The target is pleckstrin homology-like domain family A member 2 (PHLDA2), from a jawed vertebrate. The site comprises a loop from Ser17 to Leu23 and neighbouring strands that carry Arg16, Trp24, Val61, Glu62, Tyr69, Glu79 and Asp81, in this sequence: MKTPGEVLREGELEKRSDSLFQLWKKKRGVLTPDRLSLFPAGAGARPKELRFHSILKVDCVERTGKYVYFTIVTTDRKEIDFRCAGESCWSAAITLALIDFQNRRALQDFRGRQERAAPAPAPPGPRSS

The binder is a 119-residue nanobody, which starts as: EVQLVESGGGLVQPGGSLRLSCAASGFDFSGYYMSWVRQAPGKGLEWVATIKRLGGTTDYVDSVKGRFTISRDNAKKSLYLQMNSLRAEDTAVYYCAKIDRETGGIDSRGQGTLVTVSS

Modelled complex:
């Protein structure tokens, strides 16, 4: 199980603007086991945080000669479009990290159910079913 | 090889409704934002509405907000425009448009379907 905060990938990708003109903006991405952080190019260090808890899927769109295009879909059905250089492998890295996060979360839920079902200490009489 | 075929236009009275459809082929439909644009007689193209790849995000020109609804069905490779509370100024040829991913401009459109709103 990977520790939270470990940097899995760091580098550049582009996020599509939410505005009507839909321009591409460069971001510095930092991928950890629980989120993707997107730092703007400007002086500020206030990243946008895309937590995997709030991500439904990564939808891979197309690989061109210059770019790989993909969309992160949130649990509230928002679409966030990205593109990156093909050699950067951002879409694959995010997809694998999201799957790993979802698997860890499923294991925690299973272990939680088993711990709540643990028998009482020192059993009294015969079990009932 | 990109084909966009609009349908559903016609003559309607003010206050009426129409639903436009667009059948798409020749490209990966779900990979692109789609728009409706219109051209009134003697005027230039006006952007009407845009929908993102998966249908979860839409935007509209102010003059149609609350009256028009853009939607898409990626399984059927189809784009729709539900037009309610139609007005004479909505009279135009309506075009289905494929949006270029790099520039955000129109890279293809269909032949259009005529909507006439007249009493």
């Amino acid at each position: 199980m990977k520790t939270p905060g470990e940097v899995l990938r760091e580098g550049e990708l582009e996020k599509r603007s939410d505005s009507l003109f839909q321009l591409w903006k460069k971001k510095r991405g930092v991928l950890t086991p629980d989120r993707l952080s997107l730092f703007p190019a400007g002086a500020g260090a206030r990243p946008k945080e895309l937590r995997f808890h709030s991500i439904l899927k990564v939808d891979c769109v197309e690989r061109t000669g210059k770019y790989v295009y993909f969309t992160i879909v949130t649990t509230d059905r928002k679409e966030i479009d990205f593109r990156c250089a093909g050699e950067s492998c951002w879409s694959a890295a995010i997809t694998l990290a999201l799957i790993d996060f979802q698997n860890r979360r499923a294991l925690q839920d299973f272990r939680g159910r088993q711990e709540r079902a643990a028998p009482a200490p020192a059993p009294p009489g015969p079990r009932s079913s | 090889e990109v084909q966009l075929v609009e349908s559903g236009g016609g003559l309607v009275q003010p206050g009426g409704s129409l639903r436009l459809s667009c059948a798409a082929s020749g490209f990966d439909f779900s990979g692109y934002y789609m728009s409706w644009v219109r051209q009134a007689p003697g005027k230039g193209l006006e952007w009407v509405a845009t929908i993102k790849r998966l249908g979860g995000t839409t935007d509209y020109v102010d003059s149609v907000k609350g009256r028009f609804t853009i939607s898409r069905d990626n399984a059927k490779k189809s784009l729709y425009l539900q037009m309610n509370s139609l007005r004479a100024e909505d009279t135009a040829v309506y075009y289905c448009a494929k949006i270029d991913r790099e520039t955000g401009g129109i890279d293809s459109r269909g032949q259009g379907t005529l909507v006439t709103v007249s009493s």

Both chains are numbered sequentially, without an antibody numbering scheme. All structures and outcomes here are computed predictions, untested by experiment.

At the start, the binder's Tyr33 in CDR1 lies against target Arg16, Gln22 and Asp81. CDR2 gathers around target Glu79, largely through backbone hydrogen bonds, while Arg101 in CDR3 reaches target Trp24, Glu62 and Tyr69.

## Variant 1: D59F

D59F leaves predicted binding about the same. The binder's Asp59 has no consistent partner, and the new phenylalanine rests against target Asp18, apparently to little effect. The starting design remains the running best.

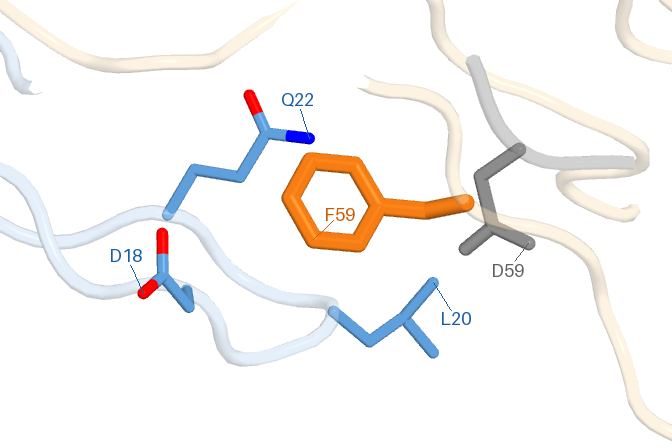
D59F, with the old side chain in gray, the new one in orange, and target Asp18, Leu20 and Gln22 in blue. Each close-up shows one of several predicted models, with close polar atoms joined by dashes; some don't hold up in repeat predictions, and the text doesn't count them.

## Variant 2: Y33F, D100G, R101T

Together, Y33F, D100G and R101T are predicted to destabilize the complex greatly. Phenylalanine lacks the hydroxyl that binder Tyr33 offers target Asp81, and threonine cannot reproduce Arg101's salt bridge to target Glu62. Binder Asp100 only grazes target Arg16, though glycine might loosen CDR3. The variant cannot be placed reliably, and the three effects cannot be separated.

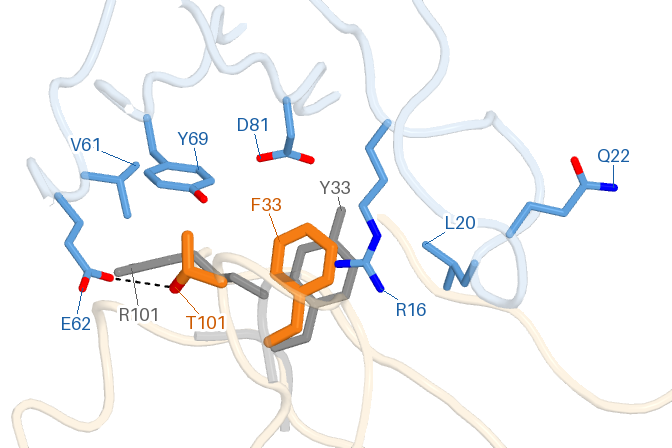
R101T and Y33F with target Arg16, Gln22, Glu62, Tyr69 and Asp81.

## Variant 3: G31D, Y33F, R101G

Combining G31D, Y33F and R101G gives a far poorer predicted binder. No dependable binding mode emerges. The binder again loses the Tyr33 hydroxyl and the Arg101 side chain, which makes these shared losses plausible causes, but the charge introduced near target Val61 by G31D could also contribute.

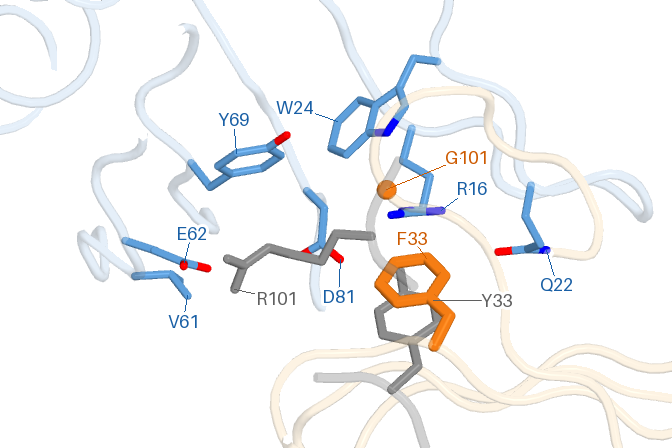
R101G and Y33F with target Trp24, Val61, Glu62, Tyr69 and Asp81.

## Variant 4: Y33W

Y33W is predicted to stabilize the complex, and this variant becomes the running best. Like tyrosine, tryptophan lies against target Arg16 and Gln22 and hydrogen-bonds to Asp81; its broader ring may cover that surface better. Elsewhere, binder Leu54 gains contact with target Asp59, and binder Arg101 loses its salt bridge to Glu62.

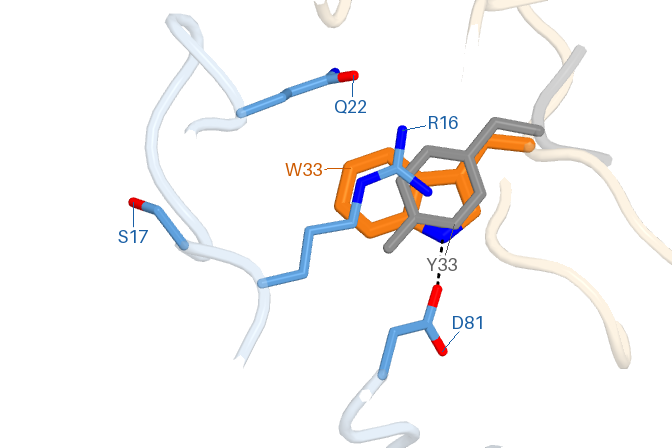
Y33W beside target Arg16, Ser17, Gln22 and Asp81.

## Variant 5: G56D, I99H, R101L

Adding G56D, I99H and R101L makes a poorer predicted binder. The new Asp56 forms a salt bridge with target Arg77, and Leu101 keeps the backbone bond to target Trp24 while touching Val61, Glu62 and Tyr69. His99 loses a marginal contact with target Arg16. Binder Gly55 and Thr57 also lose their hydrogen bonds to target Glu79, which may outweigh the gains.

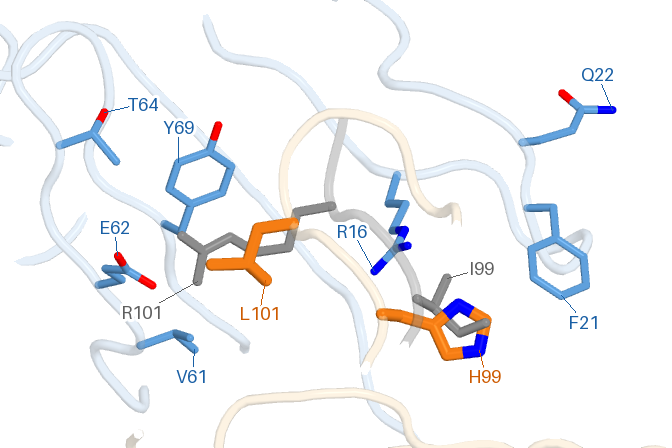
R101L and I99H with target Arg16, Val61, Glu62 and Tyr69.

## Variant 6: I99L

I99L is predicted to destabilize the complex. Isoleucine only brushes target Arg16, and leucine brushes Arg16 and Gln22, while binder Arg101 actually recovers its salt bridge to Glu62. The contacts do not explain this result.

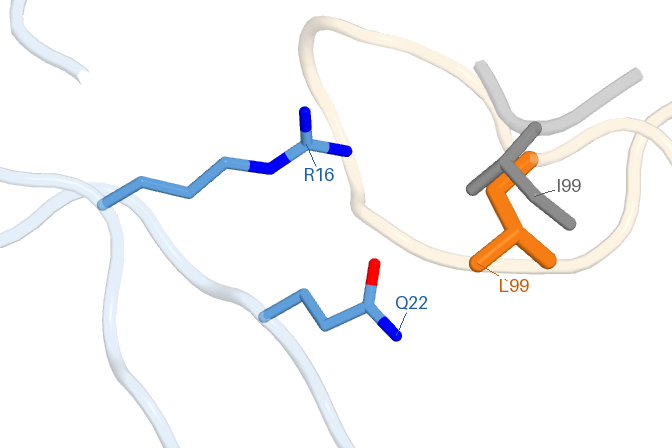
I99L near target Arg16 and Gln22.

## Variant 7: R101A

R101A alone yields a much poorer predicted binder, with no trustworthy placement on the target. In the running best, Arg101 bonds through its backbone to target Trp24 and lies against Tyr69. Leucine preserves both contacts in variant 5, so the position probably needs a side chain long enough to cover this patch.

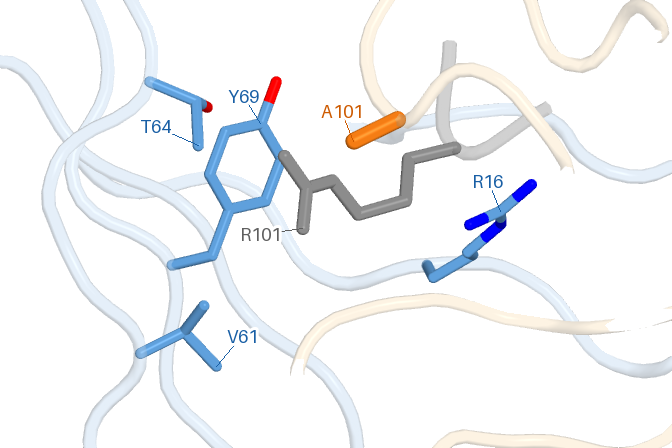
R101A with target Arg16, Val61, Thr64 and Tyr69.

## Variant 8: W33L, K52R, E102P

W33L, K52R and E102P together are predicted to stabilize the complex greatly, and all three enter the running best. The nanobody shifts on the site. Its Leu33 still touches target Arg16 and Gln22 but gives up the hydrogen bond to Asp81.

Whereas binder Lys52 pairs with target Asp18, Arg52 pairs with Asp81 and hydrogen-bonds to Gln22 and the backbones of Ser17 and Glu79. Its guanidinium group can serve several partners at once, though here it sits close to the positive target Arg16. Binder Pro102 replaces glutamate's glancing contacts with backbone hydrogen bonds to target Trp24 and Arg83, perhaps by stiffening CDR3. Binder Trp47, Thr50 and Asp59 also gain contacts with the target loop. No single change can take the credit.

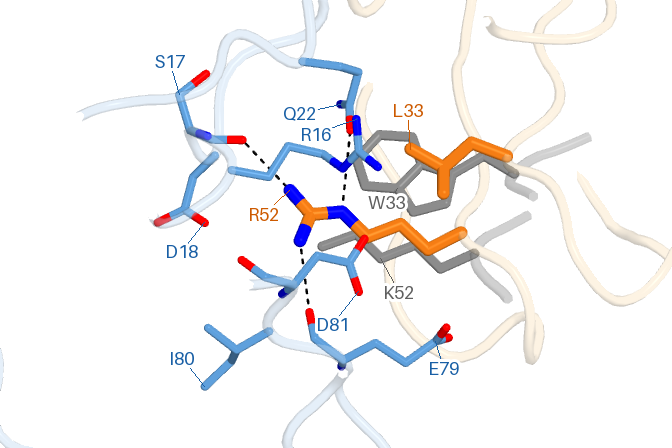
K52R and W33L with target Arg16, Ser17, Asp18, Gln22, Glu79 and Asp81.

## Variant 9: R52K, T57I, P102E

With R52K, T57I and P102E, the nanobody is a far poorer predicted binder and finds no convincing orientation. Two changes reverse parts of variant 8, while T57I removes a hydroxyl that bonds to the backbone of target Glu79. Any of them could contribute.

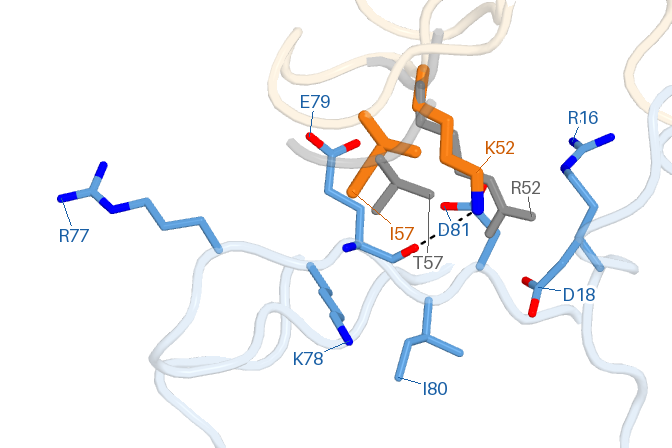
R52K and T57I with target Arg16, Asp18, Glu79 and Asp81.

## Variant 10: T57I

T57I by itself is predicted to destabilize the complex severely, again leaving the placement uncertain. Binder Thr57 holds target Glu79 through both backbone and side chain. Isoleucine is similarly branched but bulkier and has no hydroxyl, suggesting that this polar fit matters. The change could account for variant 9 without either reversion.

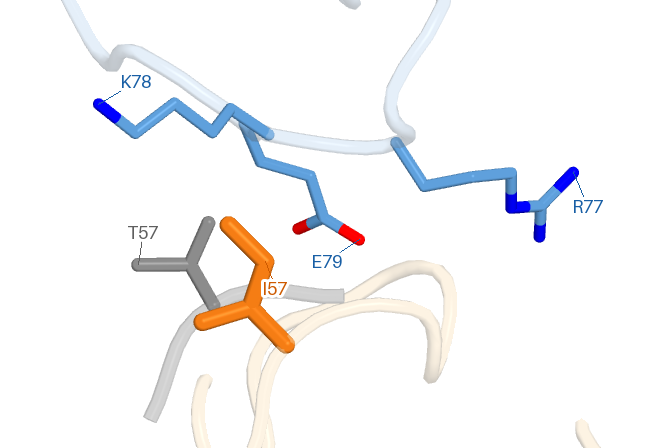
T57I beside target Arg77, Lys78 and Glu79.

## Variant 11: G104S

G104S produces a much poorer predicted binder. The binder's Gly104 only skims target Phe21 and Gln22, and serine adds a hydrogen bond to target Arg16. The contacts therefore offer no explanation; CDR3 may need glycine's small size or backbone freedom.

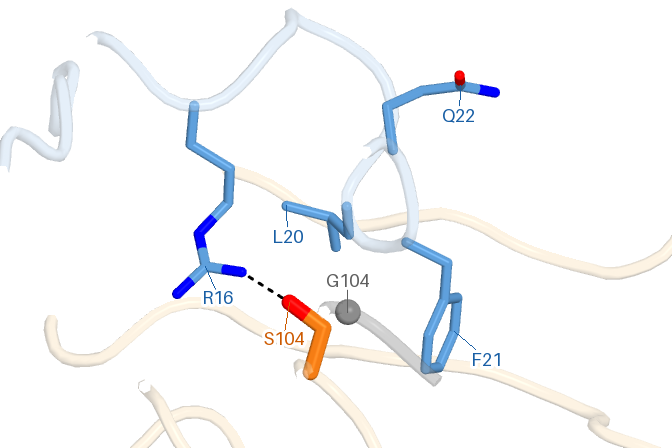
G104S with target Arg16, Leu20, Phe21 and Gln22.

## Variant 12: G56Q

The change G56Q is predicted to destabilize the complex. Glutamine lies against target Arg77 and Glu79 and keeps glycine's backbone bond to Glu79, but loses the one to Lys78. This CDR2 turn seems to depend more on backbone geometry than on extra packing.

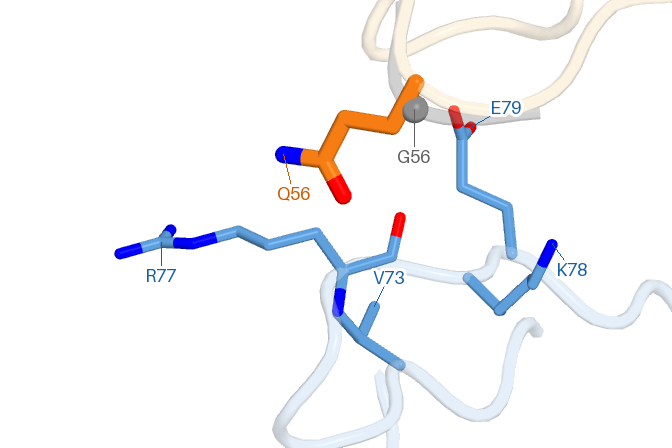
G56Q with target Val73, Arg77, Lys78 and Glu79.

## Variant 13: G104I

G104I gives a far poorer predicted binder. Isoleucine finds no lasting contact, and the nanobody shifts, separating its Trp47, Thr50 and Arg52 from packing partners Leu20, Gln22 and Arg16, respectively. Binder Arg53 does gain contact with target Cys60. Since polar and hydrophobic replacements both fare badly, glycine itself probably matters here.

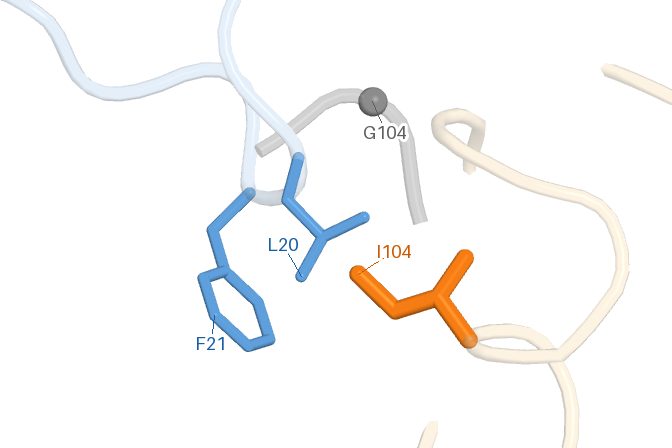
G104I near target Leu20 and Phe21, with the old binder superimposed on the new pose.

## Variant 14: T50H, G56W, R101N

T50H, G56W and R101N are predicted to destabilize the complex sharply, and no reliable arrangement results. Histidine may crowd the spot where binder Thr50 meets target Gln22, tryptophan may distort the CDR2 turn, and asparagine lacks arginine's reach and charge for target Glu62. Their separate shares are unknown.

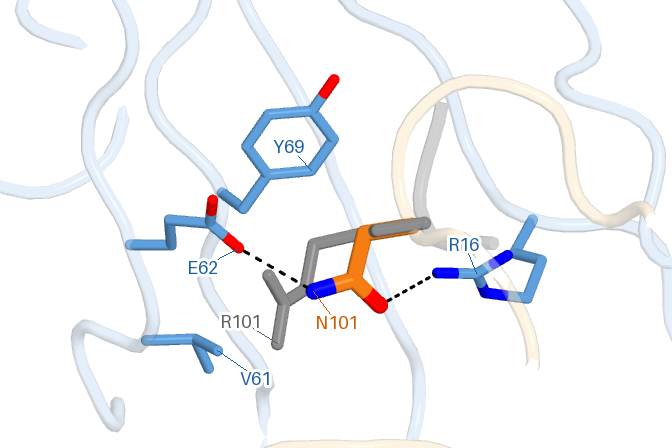
R101N with target Arg16, Val61, Glu62 and Tyr69.

## Variant 15: L33Y, R52K, G56T

The variant carrying L33Y, R52K and G56T is a poorer predicted binder. Its Tyr33 recovers the hydrogen bond to target Asp81, but Lys52 retains only Glu79 among arginine's partners. Its Thr56 engages target Arg77, while binder Gly55 and Thr57 lose hydrogen bonds to Glu79. That trade echoes variant 5, although the reversions may matter too.

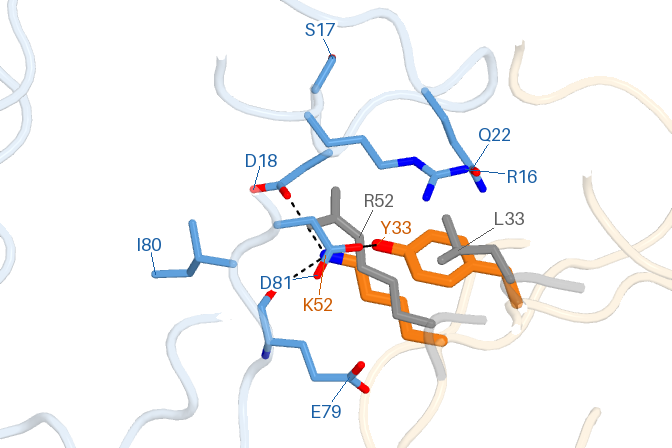
R52K and L33Y with target Arg16, Ser17, Gln22, Glu79 and Asp81.

## Variant 16: D59F

On the present running best, D59F is predicted to stabilize the complex, and it is kept. Binder Asp59 touches target Leu20 and bonds to its backbone; phenylalanine gives up that bond and spreads across Asp18, Ser19, Leu20 and Gln22. Binder Arg52 also gains a salt bridge to target Asp18 and no longer crowds Arg16. The same change is neutral in variant 1, so the shift in variant 8 probably brings the loop within the ring's reach.

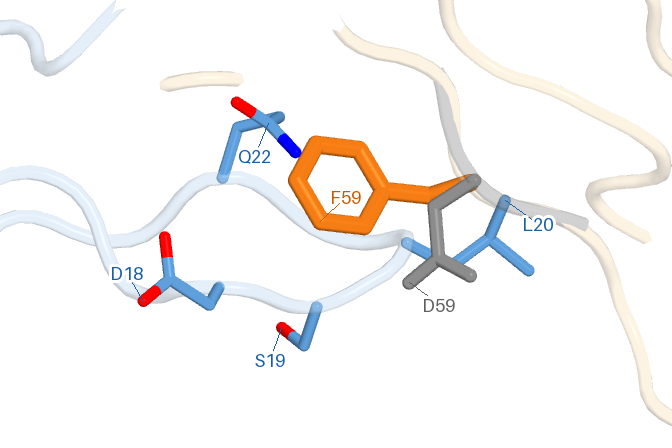
D59F with target Asp18, Ser19, Leu20 and Gln22.

## What the target wants

The overall best is variant 16, a far better predicted binder than the start, carrying Y33L, K52R, D59F and E102P: EVQLVESGGGLVQPGGSLRLSCAASGFDFSGYLMSWVRQAPGKGLEWVATIRRLGGTTFYVDSVKGRFTISRDNAKKSLYLQMNSLRAEDTAVYYCAKIDRPTGGIDSRGQGTLVTVSS

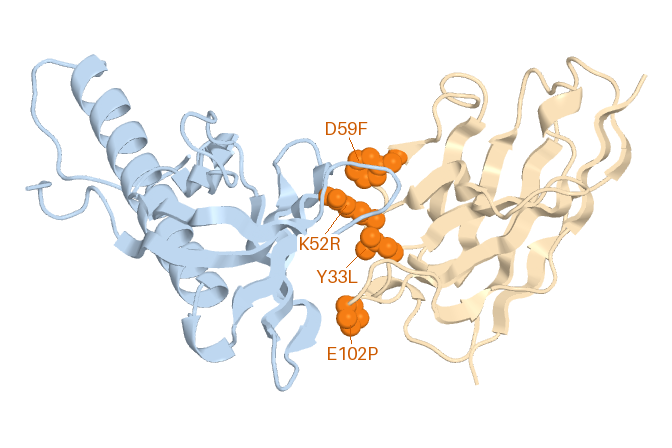
The whole final complex, with the target pale blue, the binder pale orange and side chains that differ from the start as orange spheres.

The predictions favor a CDR2 that surrounds target Glu79 with hydrogen bonds, keeping glycine at binder position 56 and threonine at 57. Binder Arg53, never varied, adds a salt bridge to target Asp59. They also favor binder Leu33, Arg52 and Pro102 as a set: leucine against target Arg16 and Gln22, arginine bridging Asp18 and Asp81, and proline presenting its backbone to Trp24 and Arg83. In that setting, an aromatic ring at binder position 59 joins framework Trp47 on the target loop around Leu20.

In CDR3, the predictions favor a long side chain at 101, with arginine covering target Val61, Glu62 and Tyr69, and glycine at 104. The changes to avoid are trimming binder Arg101, putting isoleucine at 57 or leucine at 99, and adding side chains at 56 or 104, even when they bring a new contact.